Mutating a minibinder against a TIGR04376 family protein

The target is a TIGR04376 family protein from Cyanophyceae, possibly a single domain of it.

Target sequence: MSFFRDLNAFLEQKLEDFIRANPELELNLLLLELEDQERQTQERLLRLQQEVNTCEQQILGLVSEIRRWRDRIQTAMAAQRPDLVALAQQREAELRRRGEQLWTQRLDALNQISVTQQLLHKIRDRRQEVMHRVPAASAPPPPPPPRISSDLNDPIEAEFRRLELQTALEELKRSMGL

Starting binder: SIEEIDDKIEATFASYRKNKDLGLYILKEAGDDDKEMKKEVRDLLKILLKDFNKKGGKLLKALVNAPDD

In silico complex, binder last:
């Protein structure tokens, strides 16, 4: 048993020596690691963005629930049921506190998005730096661009597309009060 | 009044979400062809988010601390 472990450790050391002797191989392995780190960081960014949207949707849902419980308070007051008024007021207060917690959670997720975007930018910069060191002959060839159907090449369609987007931009500015 | 605060929250969230969706739509449809428009939209979305964080936070604090009528 130990002989095979010692042999495997020896072969691993020879592989380490081979990698050290071949800087192109080391750079390509570093590129693969950086690509994996970029993918994981993009996935984290997507999850954080989904969390922000979920918090916003849940806060809107709580506003609707708060209105429902306020209606119940009025009904209980009209029925002269102070016991039910107190219970409904407690439920409303719990919903309001939940709304504040969701807002804080949303702000924390936005802060994490900012940090994660900065990390993603650094990973992309490092990957580009490493790619410039890899000779073109040893790099894997890029995949050919997919062929895309020709409607994107119509200059009249492109001009109307640009006009439509400029119109949408002006609407966004107006809606924001700019 | 608490009903006025609730209405303001819904209106503020609706306006924010509409403007966010419009800005994201422009970014998606512009593609790589119009870097100046995309930069302008990104800057507008940063302003929108900053304003919404201020307004939304104040409204939710007001909702939590509002006295009951």
């Amino acid at each position: 048993m130990s002989f095979f472990r010692d042999l495997n450790a020896f072969l691993e050391q020879k592989l380490e020596d081979f990698i050290r002797a071949n800087p192109e191989l080391e750079l390509n392995l570093l590129l693969l690691e950086l690509e994996d780190q970029e993918r994981q960081t993009q996935e984290r960014l997507l999850r954080l963005q989904q969390e922000v949207n979920t918090c916003e949707q849940q806060i809107l849902g709580l506003v609707s629930e708060i209105r429902r419980w306020r209606d119940r308070i009025q009904t209980a007051m009209a029925a002269q049921r102070p016991d039910l008024v107190a219970l409904a007021q407690q439920r409303e207060a719990e919903l309001r506190r939940r709304g504040e917690q969701l807002w804080t959670q949303r702000l924390d997720a936005l802060n994490q998005i900012s940090v994660t975007q900065q990390l993603l930018h650094k990973i992309r910069d490092r990957r580009q730096e490493v790619m410039h060191r890899v000779p073109a002959a040893s790099a894997p060839p890029p995949p050919p661009p997919p062929r895309i159907s020709s409607d994107l090449n119509d200059p009249i369609e492109a001009e109307f597309r640009r006009l439509e987007l400029q119109t949408a931009l002006e609407e966004l500015k107006r809606s924001m009060g700019l | 009044s608490i009903e006025e605060i609730d209405d303001k929250i819904e209106a503020t969230f609706a306006s924010y979400r509409k403007n966010k969706d419009l800005g994201l739509y422009i970014l998606k449809e512009a593609g790589d062809d119009d870097k100046e428009m995309k930069k302008e939209v990104r800057d507008l979305l940063k302003i929108l988010l900053k304003d919404f964080n201020k307004k939304g936070g104040k409204l939710l604090k007001a909702l939590v601390n509002a006295p009951d009528d």

All structures and binding outcomes here come from computational prediction, and none has been measured.

Trial 1 is Lys8→Glu, in the binder's first helix. Its status is a large improvement in predicted affinity over the starting design. Neither side chain makes a steady contact with the target, and the differences appear elsewhere. Binder Phe13 now rests against target Glu56, and binder Leu60 against target Gly99 and Glu100, while binder Tyr16 loses its hydrogen bond to Glu56. A more negative binder may suit the arginines on this face of the target, but the contacts do not establish a cause. The Glu8 design becomes the incumbent.

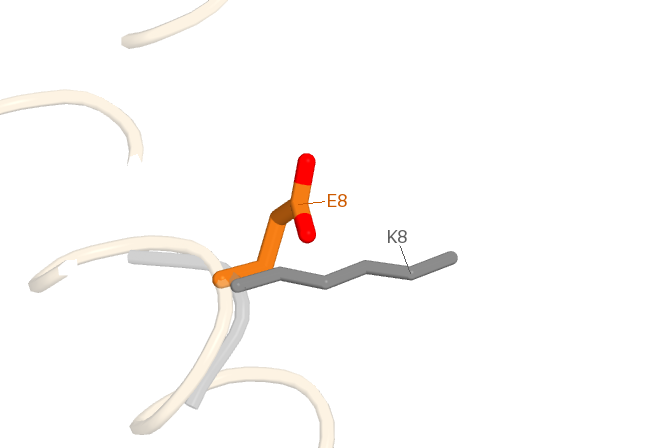
Lys8→Glu, with no target residue near enough to draw; close-ups show the old side chain in gray, the new one in orange and target residues in blue. Only one of the repeated predictions is pictured each time, with dashes for its possible hydrogen bonds; the text counts only contacts that most of the models share.

Trial 2 is Gly56→Ala, in the second helix. The outcome is a large loss of predicted binding. Glycine just grazes target Trp103, whereas alanine has no steady contact and the binder sits in a different pose. The helix may pass so close to the tryptophan that even a methyl group is too much. Gly56 stays.

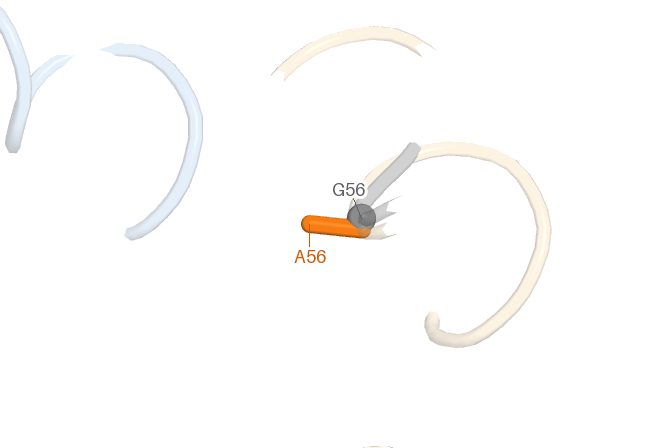
Gly56→Ala, with the old binder superposed on the new pose and no target residue near enough to draw.

Trial 3 is Leu49→Phe, also in the second helix. In our computational screen, it is predicted to weaken binding sharply. Leucine lightly touches target Arg106 and Leu110, and phenylalanine holds on to neither. The first helix is affected too: binder Asp6 leaves target Val63 and takes over the salt bridge to target Arg67 from binder Asp7, while binder Ile2 loses target Arg96. The rigid ring perhaps fits poorly and shifts how the binder sits. The incumbent keeps Leu49.

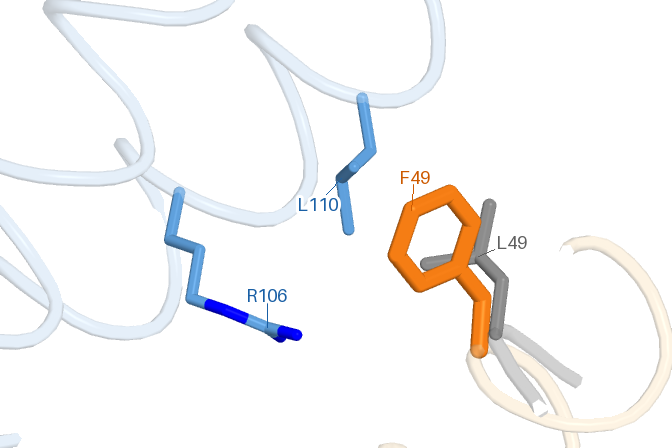
Leu49→Phe beside target Arg106 and Leu110.

Trial 4 is Arg17→Asn, in the first helix. No real effect on affinity is expected. Arginine brushes target Gln57 and Leu60, and the shorter, neutral asparagine brushes target Glu56 instead. Trading one marginal contact for another seems to matter little, and the mutation is not kept.

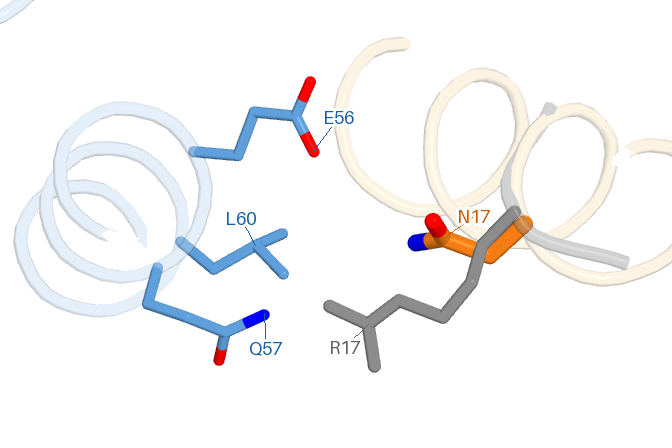
Arg17→Asn near target Glu56, Gln57 and Leu60.

Trial 5 is Ala30→Val, in the loop between the binder's helices. Predicted affinity stays about level with the incumbent. Alanine sits at the fringe of target Arg161 and Leu165, and valine only skims Leu165. The added hydrophobic bulk apparently finds nothing to fill, so Ala30 remains.

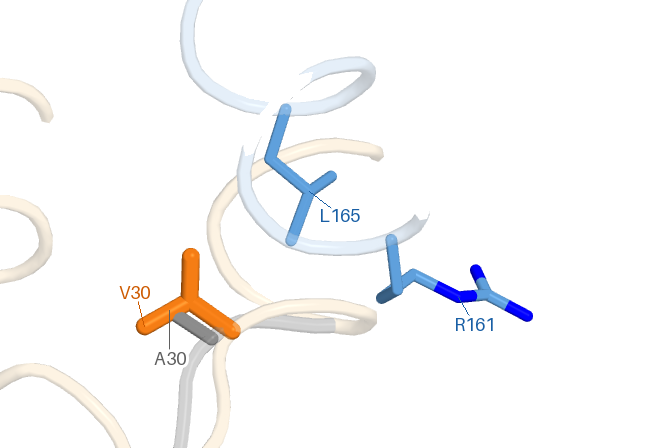
Ala30→Val near target Arg161 and Leu165.

Trial 6 is Ile2→Leu, at the start of the first helix. The outcome is no real change in modelled binding. Both isomers lie against target Arg70 and Arg96, whose long, flexible side chains can probably adapt to either shape. Binder Asp6 gains a salt bridge to Arg70, without evident benefit. The incumbent stands.

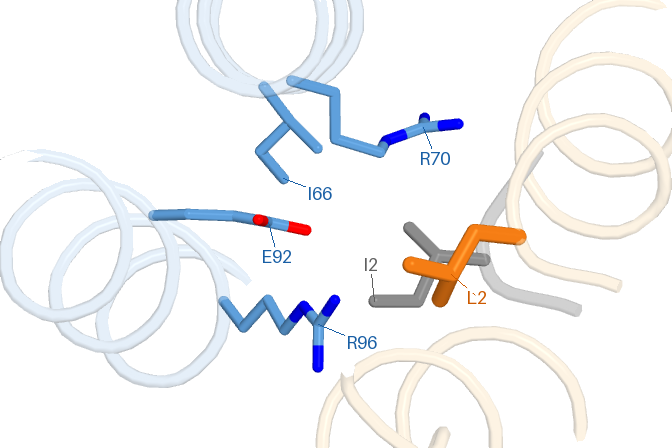
Ile2→Leu among target Ile66, Arg70, Glu92 and Arg96.

Trial 7 is Glu10→Asp, in the first helix. The screen predicts much weaker binding. Glutamate packs against target Val63 and forms a salt bridge with target Arg67. Aspartate has the same charge but is one methylene shorter, and makes no steady contact. Binder Ile2, Phe13 and Leu60 also lose their contacts with target Arg96, Glu56 and Gly99, respectively. Lost reach is a likely cause, and aspartate's lower helix propensity may add to it. Glu10 is retained.

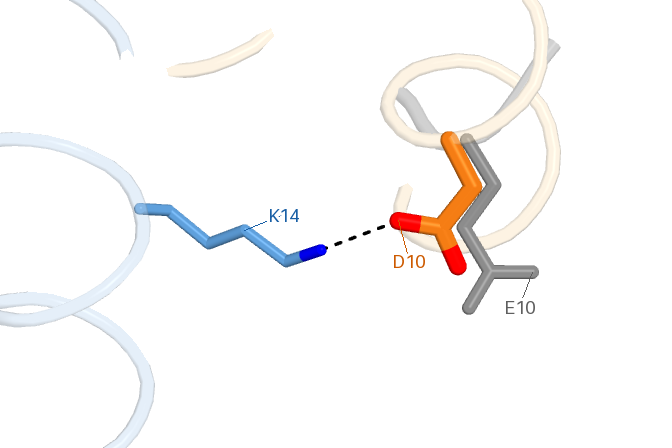
Glu10→Asp, with the old binder superposed on the new pose and target Lys14 drawn.

Trial 8 is Asn53→Asp, in the binder's second helix. The predicted effect on affinity is strongly detrimental. Asparagine hydrogen-bonds to target Arg106 and lies against target Leu107. Aspartate turns the hydrogen bond into a salt bridge but gives up the leucine. Farther off, binder Asp6 loses target Val63, and binder Phe13 and Leu60 lose target Glu56 and Gly99. A charge beside hydrophobic residues may cost more in shed water than the salt bridge repays. The neutral amide stays.

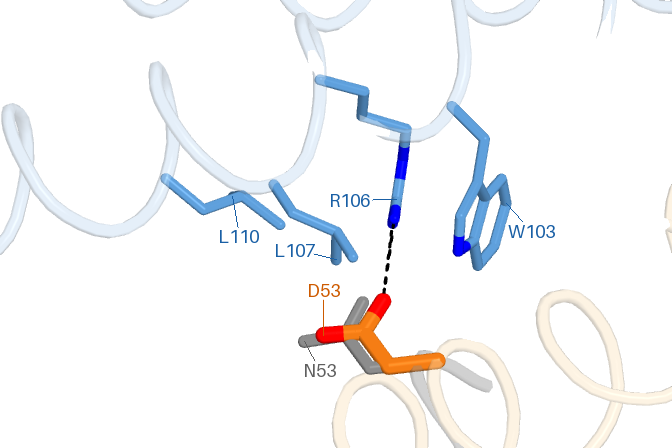
Asn53→Asp among target Trp103, Arg106, Leu107 and Leu110.

Trial 9 is Asp6→Leu, in the first helix. Its status is improved predicted affinity over the incumbent. Aspartate packs only against target Val63, while leucine extends across Val63, Ile66 and Arg67. Binder Leu60 also moves from target Gly99 and Glu100 to target Ile59. The gain plausibly comes from covering a greasy patch with a hydrocarbon side chain in place of a carboxylate. The design with Leu6 and Glu8 is the new incumbent.

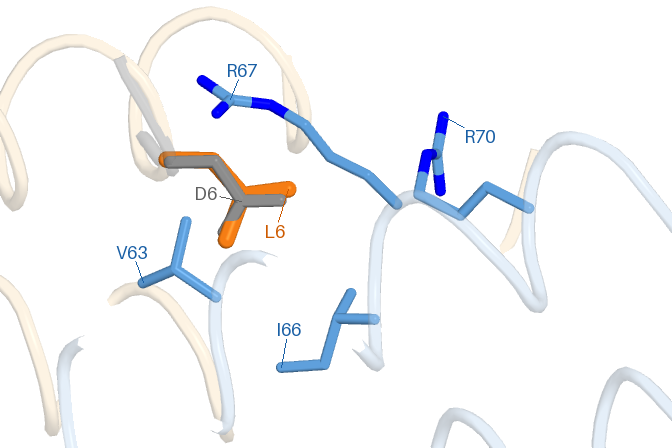
Asp6→Leu among target Val63, Ile66, Arg67 and Arg70.

Trial 10 is Leu22→Ile, in the first helix. The outcome is essentially unchanged predicted binding. Leucine rests on target Glu171 and Leu172. Isoleucine keeps Glu171 and exchanges Leu172 for target Ala168, one helical turn away. The two ways of covering this surface appear equivalent, and Leu22 stays.

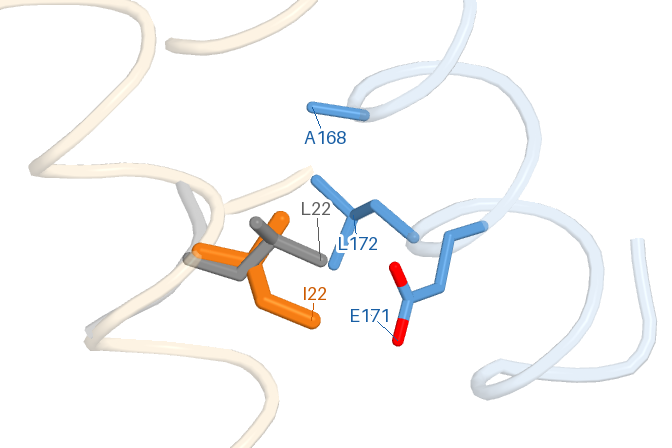
Leu22→Ile against target Ala168, Glu171 and Leu172.

Trial 11 is Glu10→Leu. In the screen, it is predicted to leave binding much as it is. Leucine keeps the packing against target Val63 but cannot form the salt bridge to target Arg67. Nearby, binder Ile9 loses Val63, while binder Leu60 regains target Gly99. Read alongside the aspartate of trial 7, though on a newer incumbent, this suggests that reaching Val63 and suiting the helix matter more here than charge. The mutation is not carried forward.

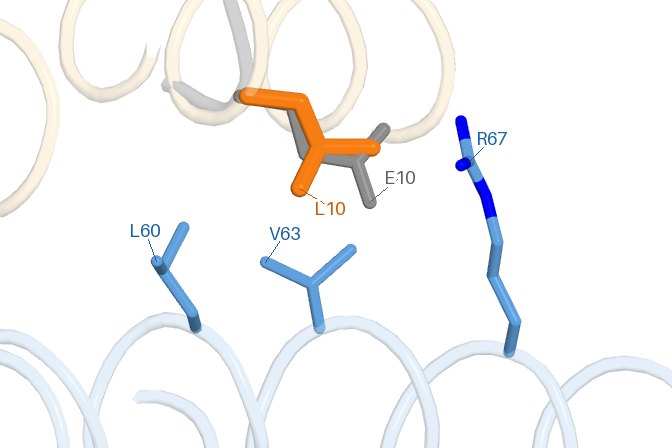
Glu10→Leu near target Leu60, Val63 and Arg67.

Trial 12 is Glu29→Arg, at the end of the first helix. Little effect on affinity is expected. Glutamate forms a salt bridge with target Arg161 and leans on target Leu165. Arginine keeps Leu165, makes a backbone hydrogen bond with Arg161 and pairs with target Glu164. Binder Asp34 takes up a salt bridge to Arg161, and binder Asp69 gains one to target Arg70. With both charges on offer, this patch seems to accept either sign. The incumbent keeps Glu29.

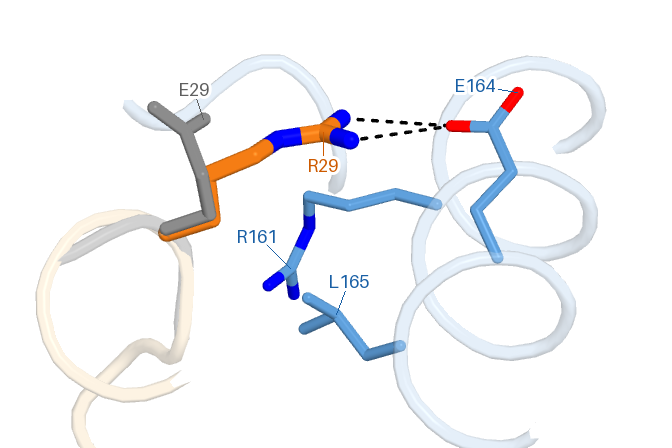
Glu29→Arg near target Arg161, Glu164 and Leu165.

Trial 13 is Asp7→Glu, in the first helix. Predicted affinity is roughly that of the incumbent. Aspartate forms a salt bridge with target Arg67, which the longer glutamate only grazes. Binder Glu3 also loses its packing and salt bridge with target Arg70. These ion pairs may be too exposed to water to contribute much. Asp7 remains.

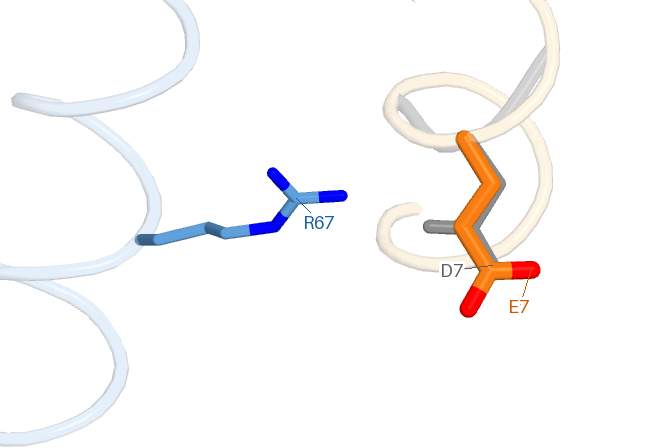
Asp7→Glu beside target Arg67.

Trial 14 is Leu49→Glu. The outcome is no appreciable change in computed binding. Leucine's light contact with target Arg106 and Leu110 gives way to a salt bridge with Arg106. Binder Tyr16 gains a hydrogen bond to that arginine and binder Asn19 meets target Met176, but binder Asn53 loses target Leu107. The gains and losses may cancel. Since glutamate is tolerated, the trouble with phenylalanine in trial 3 looks like one of size or shape. Leu49 is kept.

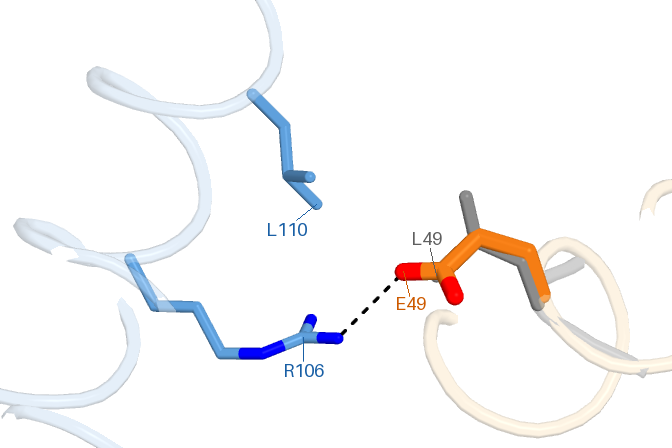
Leu49→Glu beside target Arg106 and Leu110.

Trial 15 is Ile2→Val. The screen predicts about the same binding. The smaller valine still lies against target Arg70 and Arg96. Elsewhere, binder Val64 picks up Arg96, binder Glu3 stops packing against Arg70, and binder Glu29 loses its salt bridge to target Arg161. As with leucine in trial 6, the exact aliphatic shape seems unimportant, and the incumbent is unchanged.

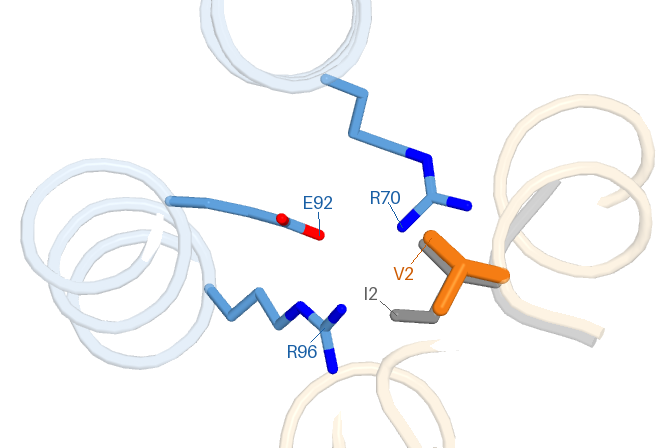
Ile2→Val near target Arg70, Glu92 and Arg96.

The best design overall is the one from trial 9, carrying Lys8→Glu and Asp6→Leu. It is predicted to bind far better than the starting design, and its interface is modelled with confidence.

Final binder: SIEEILDEIEATFASYRKNKDLGLYILKEAGDDDKEMKKEVRDLLKILLKDFNKKGGKLLKALVNAPDD

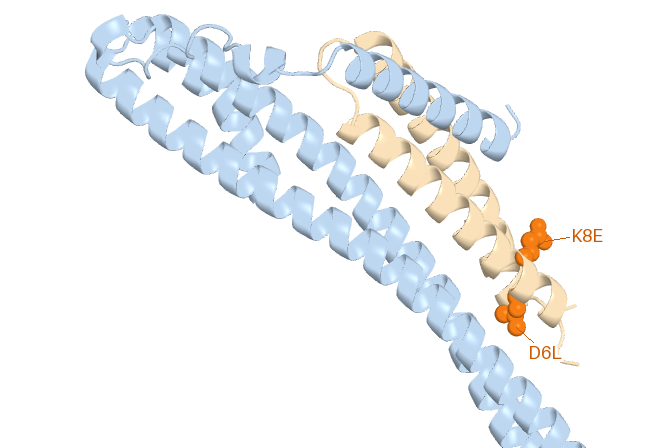
The final complex, with the target in pale blue, the binder in pale orange and the side chains that differ from the start as orange spheres.

Against this target, the predictions favor hydrophobic packing by the binder's first helix around target Val63 and Ile66. That means leucine over aspartate at binder position 6, and a side chain with enough reach at position 10, either glutamate or leucine. Glutamate is also favored over lysine at position 8, although it has no steady contact. In the second helix, the preference is for glycine at binder position 56, beside target Trp103, and neutral asparagine at binder position 53, by target Arg106 and Leu107.

Much of the remaining modelled interface is hydrophobic. Binder Phe13, Phe52 and Leu60 gather around target Trp103, and binder Leu22, Ile26, Met37, Leu44, Ile47 and Leu48 cover the target helix from Leu165 to Met176. Of these, only position 22 is varied, so the importance of the others is inferred from structure alone. Binder positions 2 and 22 accept the aliphatic alternatives tried, and positions 7, 17, 29 and 30 also show some latitude. The predictions argue against alanine at binder position 56, phenylalanine at 49 and aspartate at 10 or 53, and no mutation that adds a salt bridge at its own position improves predicted binding.